# Minibinder mutants against a peptidase C39 domain-containing protein

The target was a peptidase C39 domain-containing protein from an Acidobacteriota bacterium.

Target sequence: MTNTVKPSKPPFIKQETPDSCVPACLRMIFAGYGLSVSERELRELCDCTFMGTDALQTVRVAHQYGFLNSAKHTLTINELSAIVSDGNLPIAFLELSLVNGGYAPHAVIVLDVTPFSIAVIDPDVGERLIPREAFLVAWKWRHNLAILVLP

Starting binder: SREEILDEFPDYFVELMQNEDAGITKEEREELHEILKMFLKLAQAGGNEEDPKLFKKFQKKFEEFKEKRKKKQ

The predicted pose of the binder on its target:
């Protein structure tokens, strides 16, 4: 099944700037596929600014590295769960200000979906659990946006 | 069911709070934020005796809010 290549669990590699959560997520996912790329290179290709990186630029960059089946999606929580259970590593876009206060758009790699929590790699702090209720609201605020990086 | 209500609230909250044409008042925004606080507390209460009581309270407040909005329509 050559078209079903799945990534290894990525190492945590902390984002290098306050605005680089998306390039950091890409870097970790690429590492899970055995591809080493610096965050600086990914920031430049993603046109990362203090306003962040949009989803279409993220997909375009994944395509440049040969992940040609990569795309952005609007998912249900059940679809997200199925993608993760199949061994994939989606990037979910969250509005954390709804649950933490302040303005905090963010991106995380989703590792597992359970009835109580979503396990993620947060590029700022590492692996953590987000309570399911908090994840659902924060993710819905960003329209259930996810990016799936696929070869 | 519990899962259906918990999945419904994020959609309802976001769609209403982001809709410029909904005519939501300051009082209604404050009320929705209090319901959001209850919703978020459900994660902290999960698996203990407080969880069923908190869920009933959340459900009651959420349903009452929806009914008040329907009557204004």

All structures and binding outcomes here were computed predictions, not measurements.

## F39Y+L54D

Predicted affinity went up for F39Y+L54D relative to the starting binder. On binder helix 2, F39 had rested against target E133 and V137. Tyrosine kept that packing and added a hydrogen bond to the E133 backbone. Loop position 54 had no lasting target contact as either residue, so the new bond was a plausible but unisolated cause. This mutant became the reference, the best design so far.

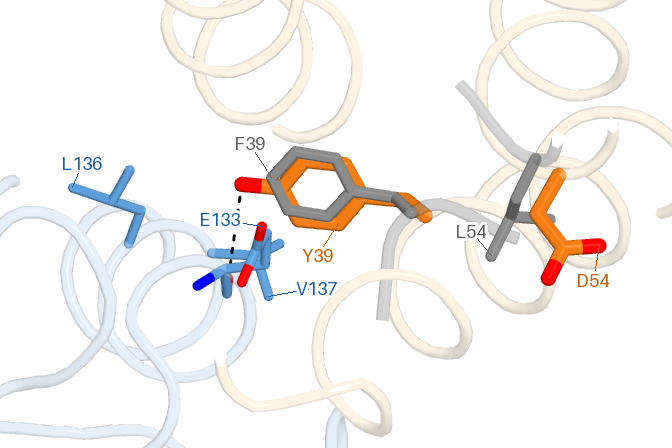
F39Y+L54D with target E133, L136 and V137, showing old side chains in gray, new ones in orange and target residues in blue. The close-ups each come from a single predicted structure, whose polar contacts are dashed; the discussion ignores those that don't recur across predictions.

## L6R+D11L

The L6R+D11L mutant was predicted to bind far less strongly than the reference and could not be placed reliably on the target. On helix 1, L6 had only grazed target E133, whereas D11 had formed a salt bridge with target K140. Leucine cannot pair with that charge, though the arginine may also have contributed.

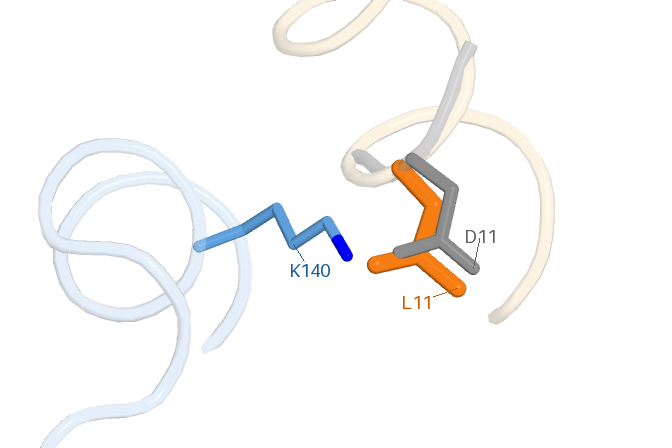
D11L, laid onto the earlier design's pose, with target K140.

## V14F+Y39F

The modelled binding verdict on V14F+Y39F was much worse, with no dependable binding geometry. Binder V14 had sat against target K140 and W141, where a phenyl ring may have been too bulky. Y39F removed the hydrogen-bonding hydroxyl, but the starting design had accommodated F39, making V14F the stronger suspect.

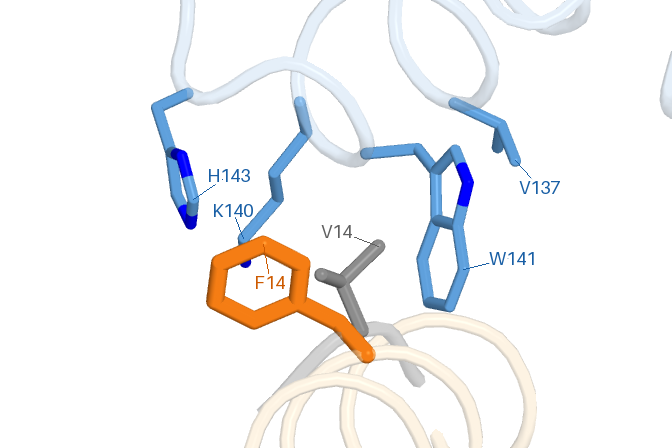
V14F with target V137, K140, W141 and H143.

## V14L+L36N

For V14L+L36N, predicted affinity fell steeply and the binder's placement became uncertain. Leucine lengthened the side chain facing target K140 and W141, while asparagine put a polar amide where L36, on helix 2, had covered target V137. Crowding, lost hydrophobic contact or both could have been responsible.

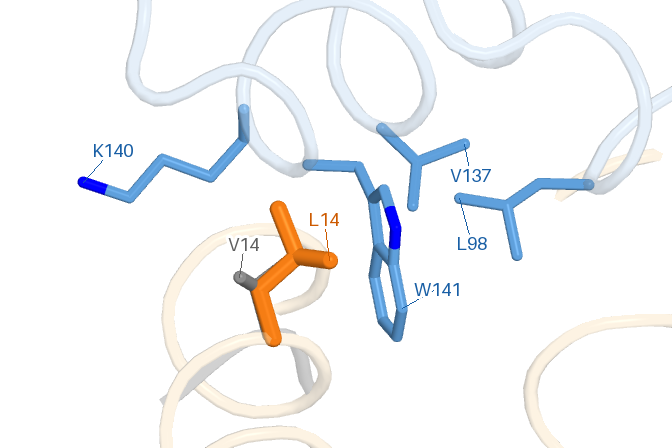
V14L, laid onto the earlier design's pose, with target L98, V137, K140 and W141.

## Q18F+Y39Q

The Q18F+Y39Q mutant was expected to bind much more weakly, and no trustworthy complex emerged. Q18, on helix 1, had lain against target W141 and hydrogen-bonded to its backbone and to H143. Phenylalanine could make neither bond, and Y39Q also took away the ring over target E133 and V137.

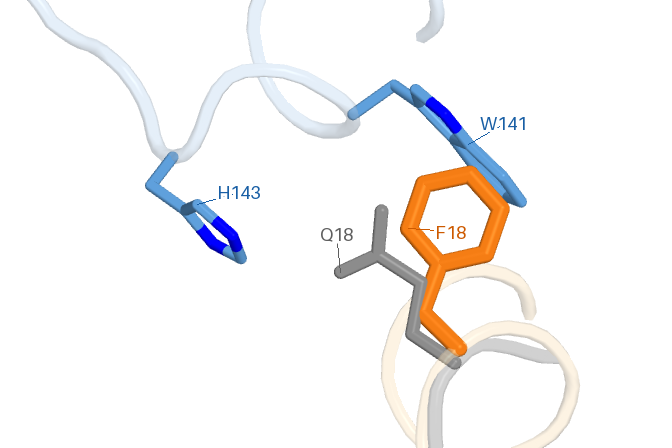
Q18F, laid onto the earlier design's pose, with target W141 and H143.

## G46F+G47A

With G46F+G47A in the binder, modelled binding improved. Both helix 2 glycines had just brushed target F116. A47 now settled against target P131, while F46 only skimmed F116 and E133. Binder E49 gained contact with F116, and Y39 lost its packing on V137. Replacing flexible glycines may also have steadied the helix. Both mutations entered the reference, their separate effects unknown.

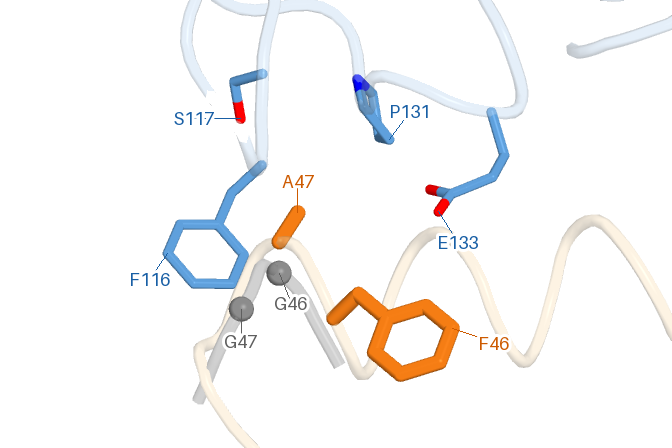
G46F+G47A with target F116, S117, P131 and E133.

## E3N

Predicted affinity rose with E3N. Neither side chain at this helix 1 position made persistent contact with the target. Elsewhere, binder D11 gained packing on target K140, and Y39 recovered its V137 contact and its bond to the E133 backbone. The effect was apparently indirect, and the contacts did not reveal its origin. N3 was carried forward.

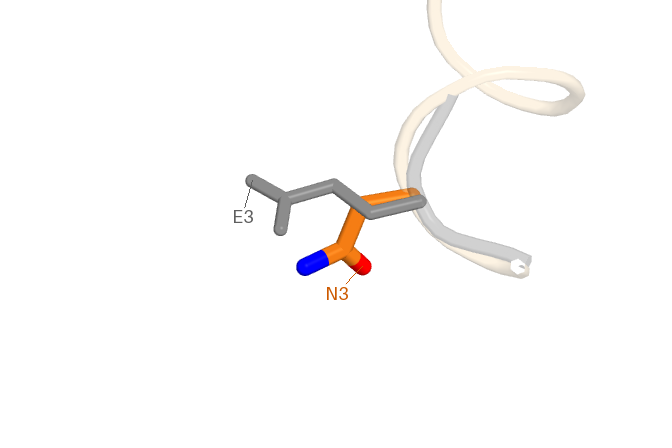
E3N, with no target residue close enough to be drawn.

## P10V

The P10V mutant was predicted to bind more strongly. On helix 1, proline had touched target L136 and V137, whereas valine met V137 and K140. Binder D11 lost its packing on K140, and F46 its contact with E133. Valine may have suited the nonpolar surface of V137 and the lysine's hydrocarbon stem, while restoring the backbone NH that proline lacks. It joined the reference.

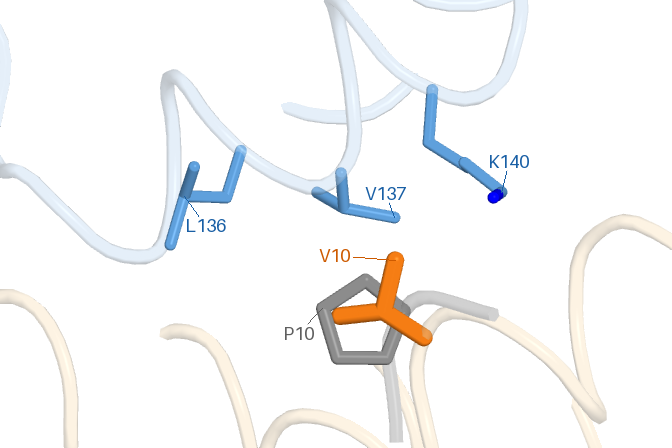
P10V with target L136, V137 and K140.

## Y39F+F46Q

The modelled binding verdict on Y39F+F46Q was about steady. F39 still lay against target E133 and V137 but lost the backbone hydrogen bond. Q46, like F46, hardly reached F116 and E133. New contacts from binder L6, V10 and D11, to target E133, L136 and K140 respectively, may have compensated. Neither the hydroxyl at 39 nor the ring at 46 appeared essential, and the reference was kept.

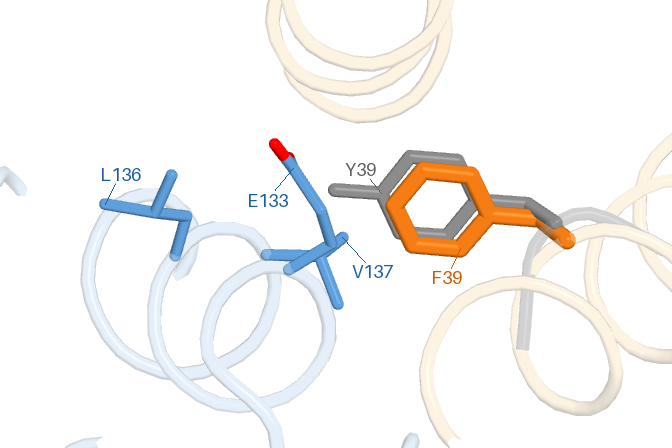
Y39F with target E133, L136 and V137.

## V10T

For V10T, predicted affinity went down. Threonine resembles valine in shape and still contacted target V137 and K140, but swapping a methyl for a hydroxyl probably suited that nonpolar spot less well. Binder L6 gained packing on target E133, while E49 lost F116. V10 stayed.

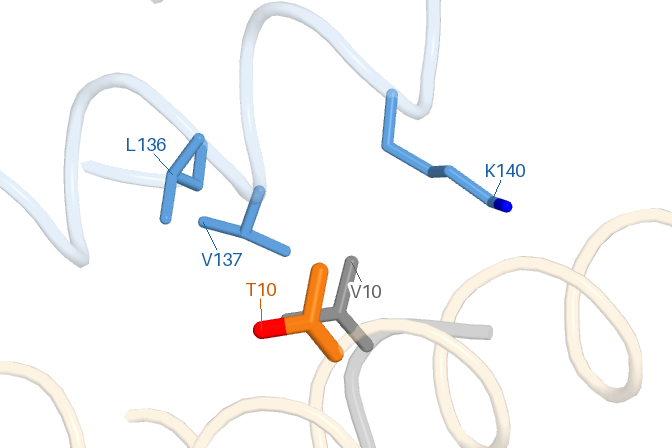
V10T with target L136, V137 and K140.

## D11E

The D11E mutant was expected to bind far less strongly. Glutamate preserved the salt bridge to target K140 and even added packing against it, so the contacts did not explain the drop. The longer, more flexible side chain may have been costlier to hold in place. Matching the charge alone was not enough.

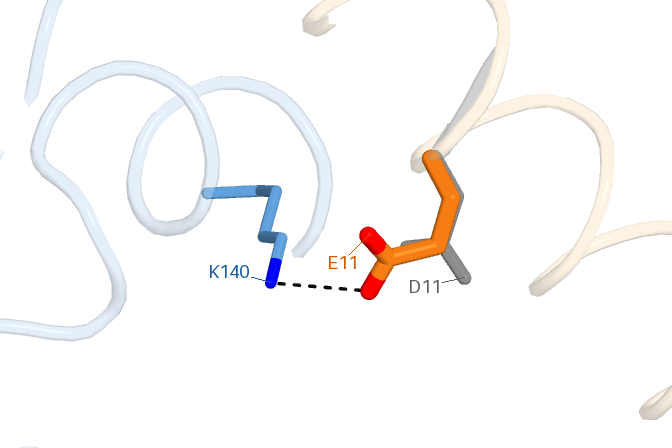
D11E with target K140.

## L6I+E49I

With L6I+E49I in the binder, modelled binding worsened sharply. I6 remained peripheral, grazing target L136 as well as E133, while isoleucine at loop position 49 gave up glutamate's contact with target F116. Binder F13 and L36 both lost L98, and A47 lost P131. New contacts of V10 with L136, F13 with V137 and A43 with P131 suggested a shifted fit, attributable to neither mutation alone.

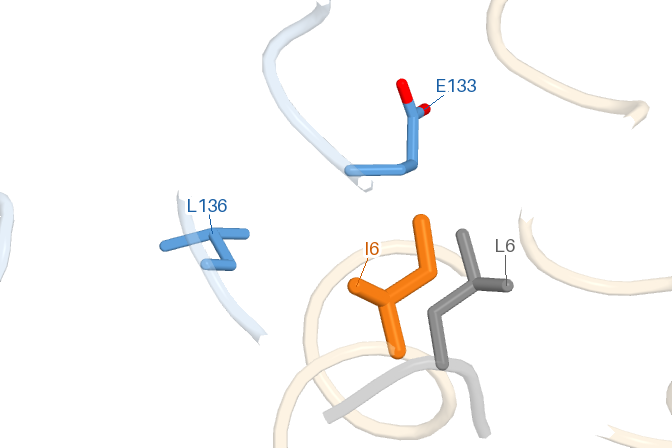
L6I with target E133 and L136.

## F13V+M17T

Predicted affinity dropped heavily for F13V+M17T, and the bound arrangement was unreliable. On helix 1, F13 had covered target L98 and W141, and M17 had also leaned on W141. The shorter, beta-branched replacements probably could not enclose the tryptophan, and both favor helices less.

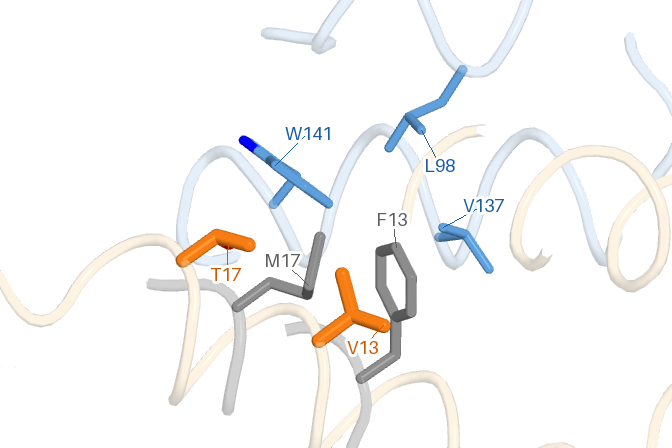
F13V+M17T with target L98, V137 and W141.

## Q18M+L40N

The Q18M+L40N mutant was predicted to bind much more weakly and found no convincing position on the target. Methionine lacked the amide through which Q18 had bonded to the backbone of target W141. Asparagine brought polarity to the hydrophobic patch of target V99 and A134, previously covered by L40 of helix 2. Either change could have been costly.

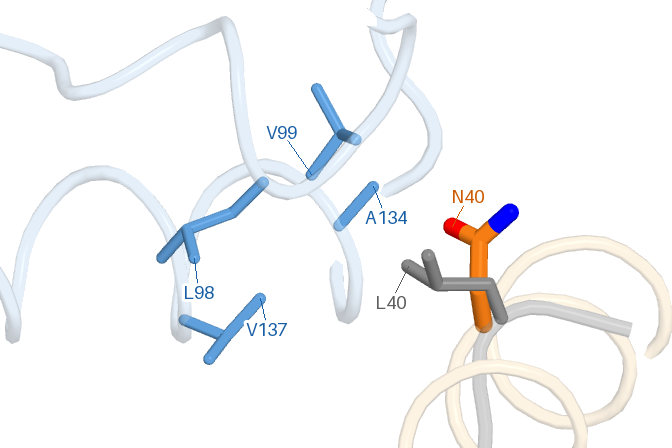
L40N, laid onto the earlier design's pose, with target L98, V99, A134 and V137.

## M17H+L36I

The modelled binding verdict on M17H+L36I was far worse, with the complex left poorly defined. A more rigid, polar histidine replaced the pliable methionine beside target W141. Isoleucine kept position 36 hydrophobic, but its earlier branching may have fitted target L98 and V137 less well than leucine. The two effects could not be separated.

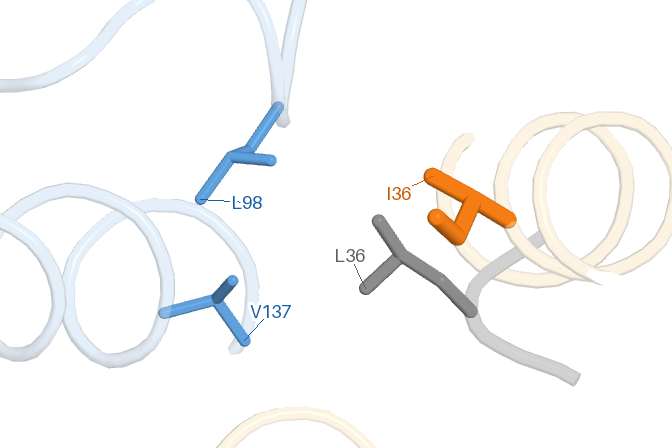
L36I with target L98 and V137.

## Y39E+E49S

For Y39E+E49S, predicted affinity was far lower. E39 still touched target E133 but placed a like charge beside it, probably causing repulsion, and lost both the backbone bond and the V137 contact. S49 no longer held target F116. Binder F13 lost L98 and W141, and L36 lost L98. A new salt bridge from binder D7 to target R132, with added packing by L6 and V10, did not make up the difference.

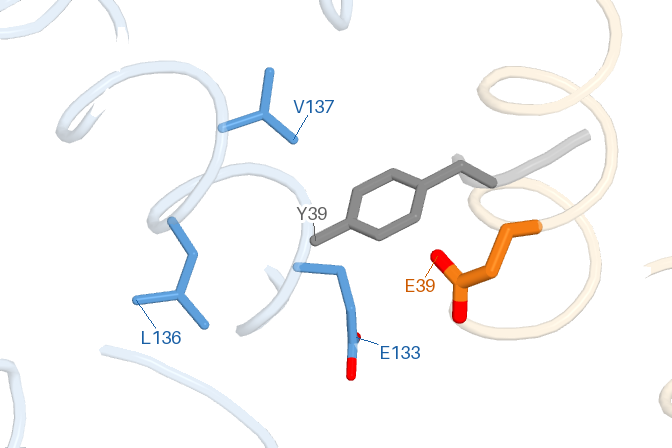
Y39E with target E133, L136 and V137.

## Q18T+A47N

The Q18T+A47N mutant was expected to bind far less strongly, and its placement was doubtful. Threonine was probably too short to reproduce the bond from Q18 to the backbone of target W141. Asparagine was larger and more polar than the alanine nestled against target P131, so it may have contributed too.

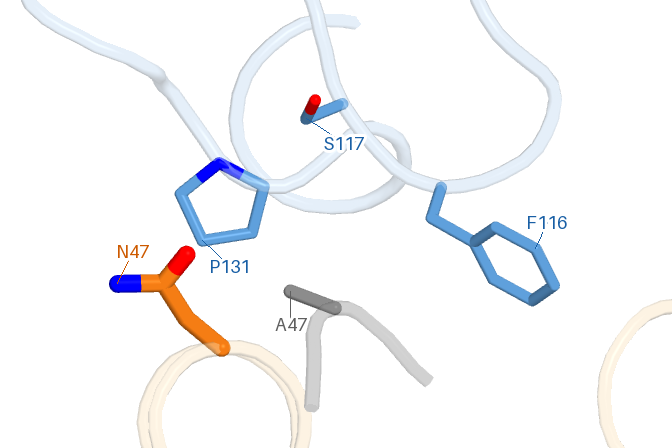
A47N with target F116, S117 and P131.

## The final design

The best design was the reference established by P10V, carrying E3N+P10V+F39Y+G46F+G47A+L54D. It was predicted to bind far better than the starting binder, with a confidently modelled interface.

Final binder: SRNEILDEFVDYFVELMQNEDAGITKEEREELHEILKMYLKLAQAFANEEDPKDFKKFQKKFEEFKEKRKKKQ

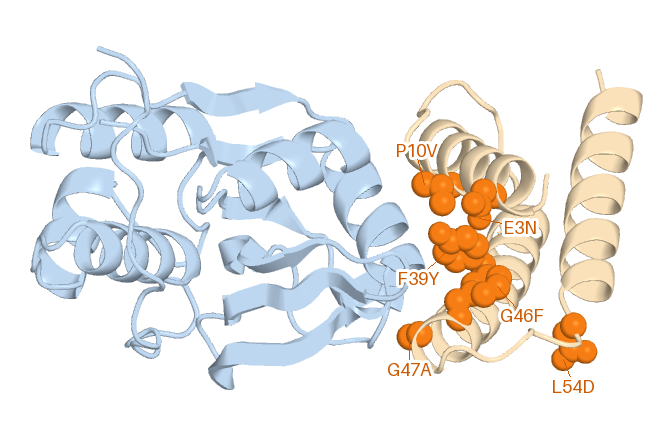
The whole final complex, with the target pale blue, the binder pale orange and side chains that differ from the start as orange spheres.

## What the target wanted from a binder

On binder helix 1, the predictions favored nonpolar side chains around target V137, K140 and W141: compact valines at 10 and 14, an aromatic F13 also reaching L98, and a flexible M17. Alongside them, D11 supplied a short acidic partner for K140, and Q18 an amide for the W141 backbone.

On helix 2, they favored leucines at 36 and 40 over target L98, V99, A134 and V137, and an aromatic ring at 39 over E133 and V137, with tyrosine's hydroxyl apparently optional. Small alanines at 43 and 47 met E133 and P131, and loop residue E49 lay against F116. N3 helped without any steady target contact.

The predictions argued against polar groups on the hydrophobic patches, an acid at 39 beside target E133, extra bulk at 14, and losing Q18 or E49, although most of this evidence came from paired mutations. The clearest warnings were V10T and D11E, conservative single mutations that kept their own contacts yet lowered predicted affinity.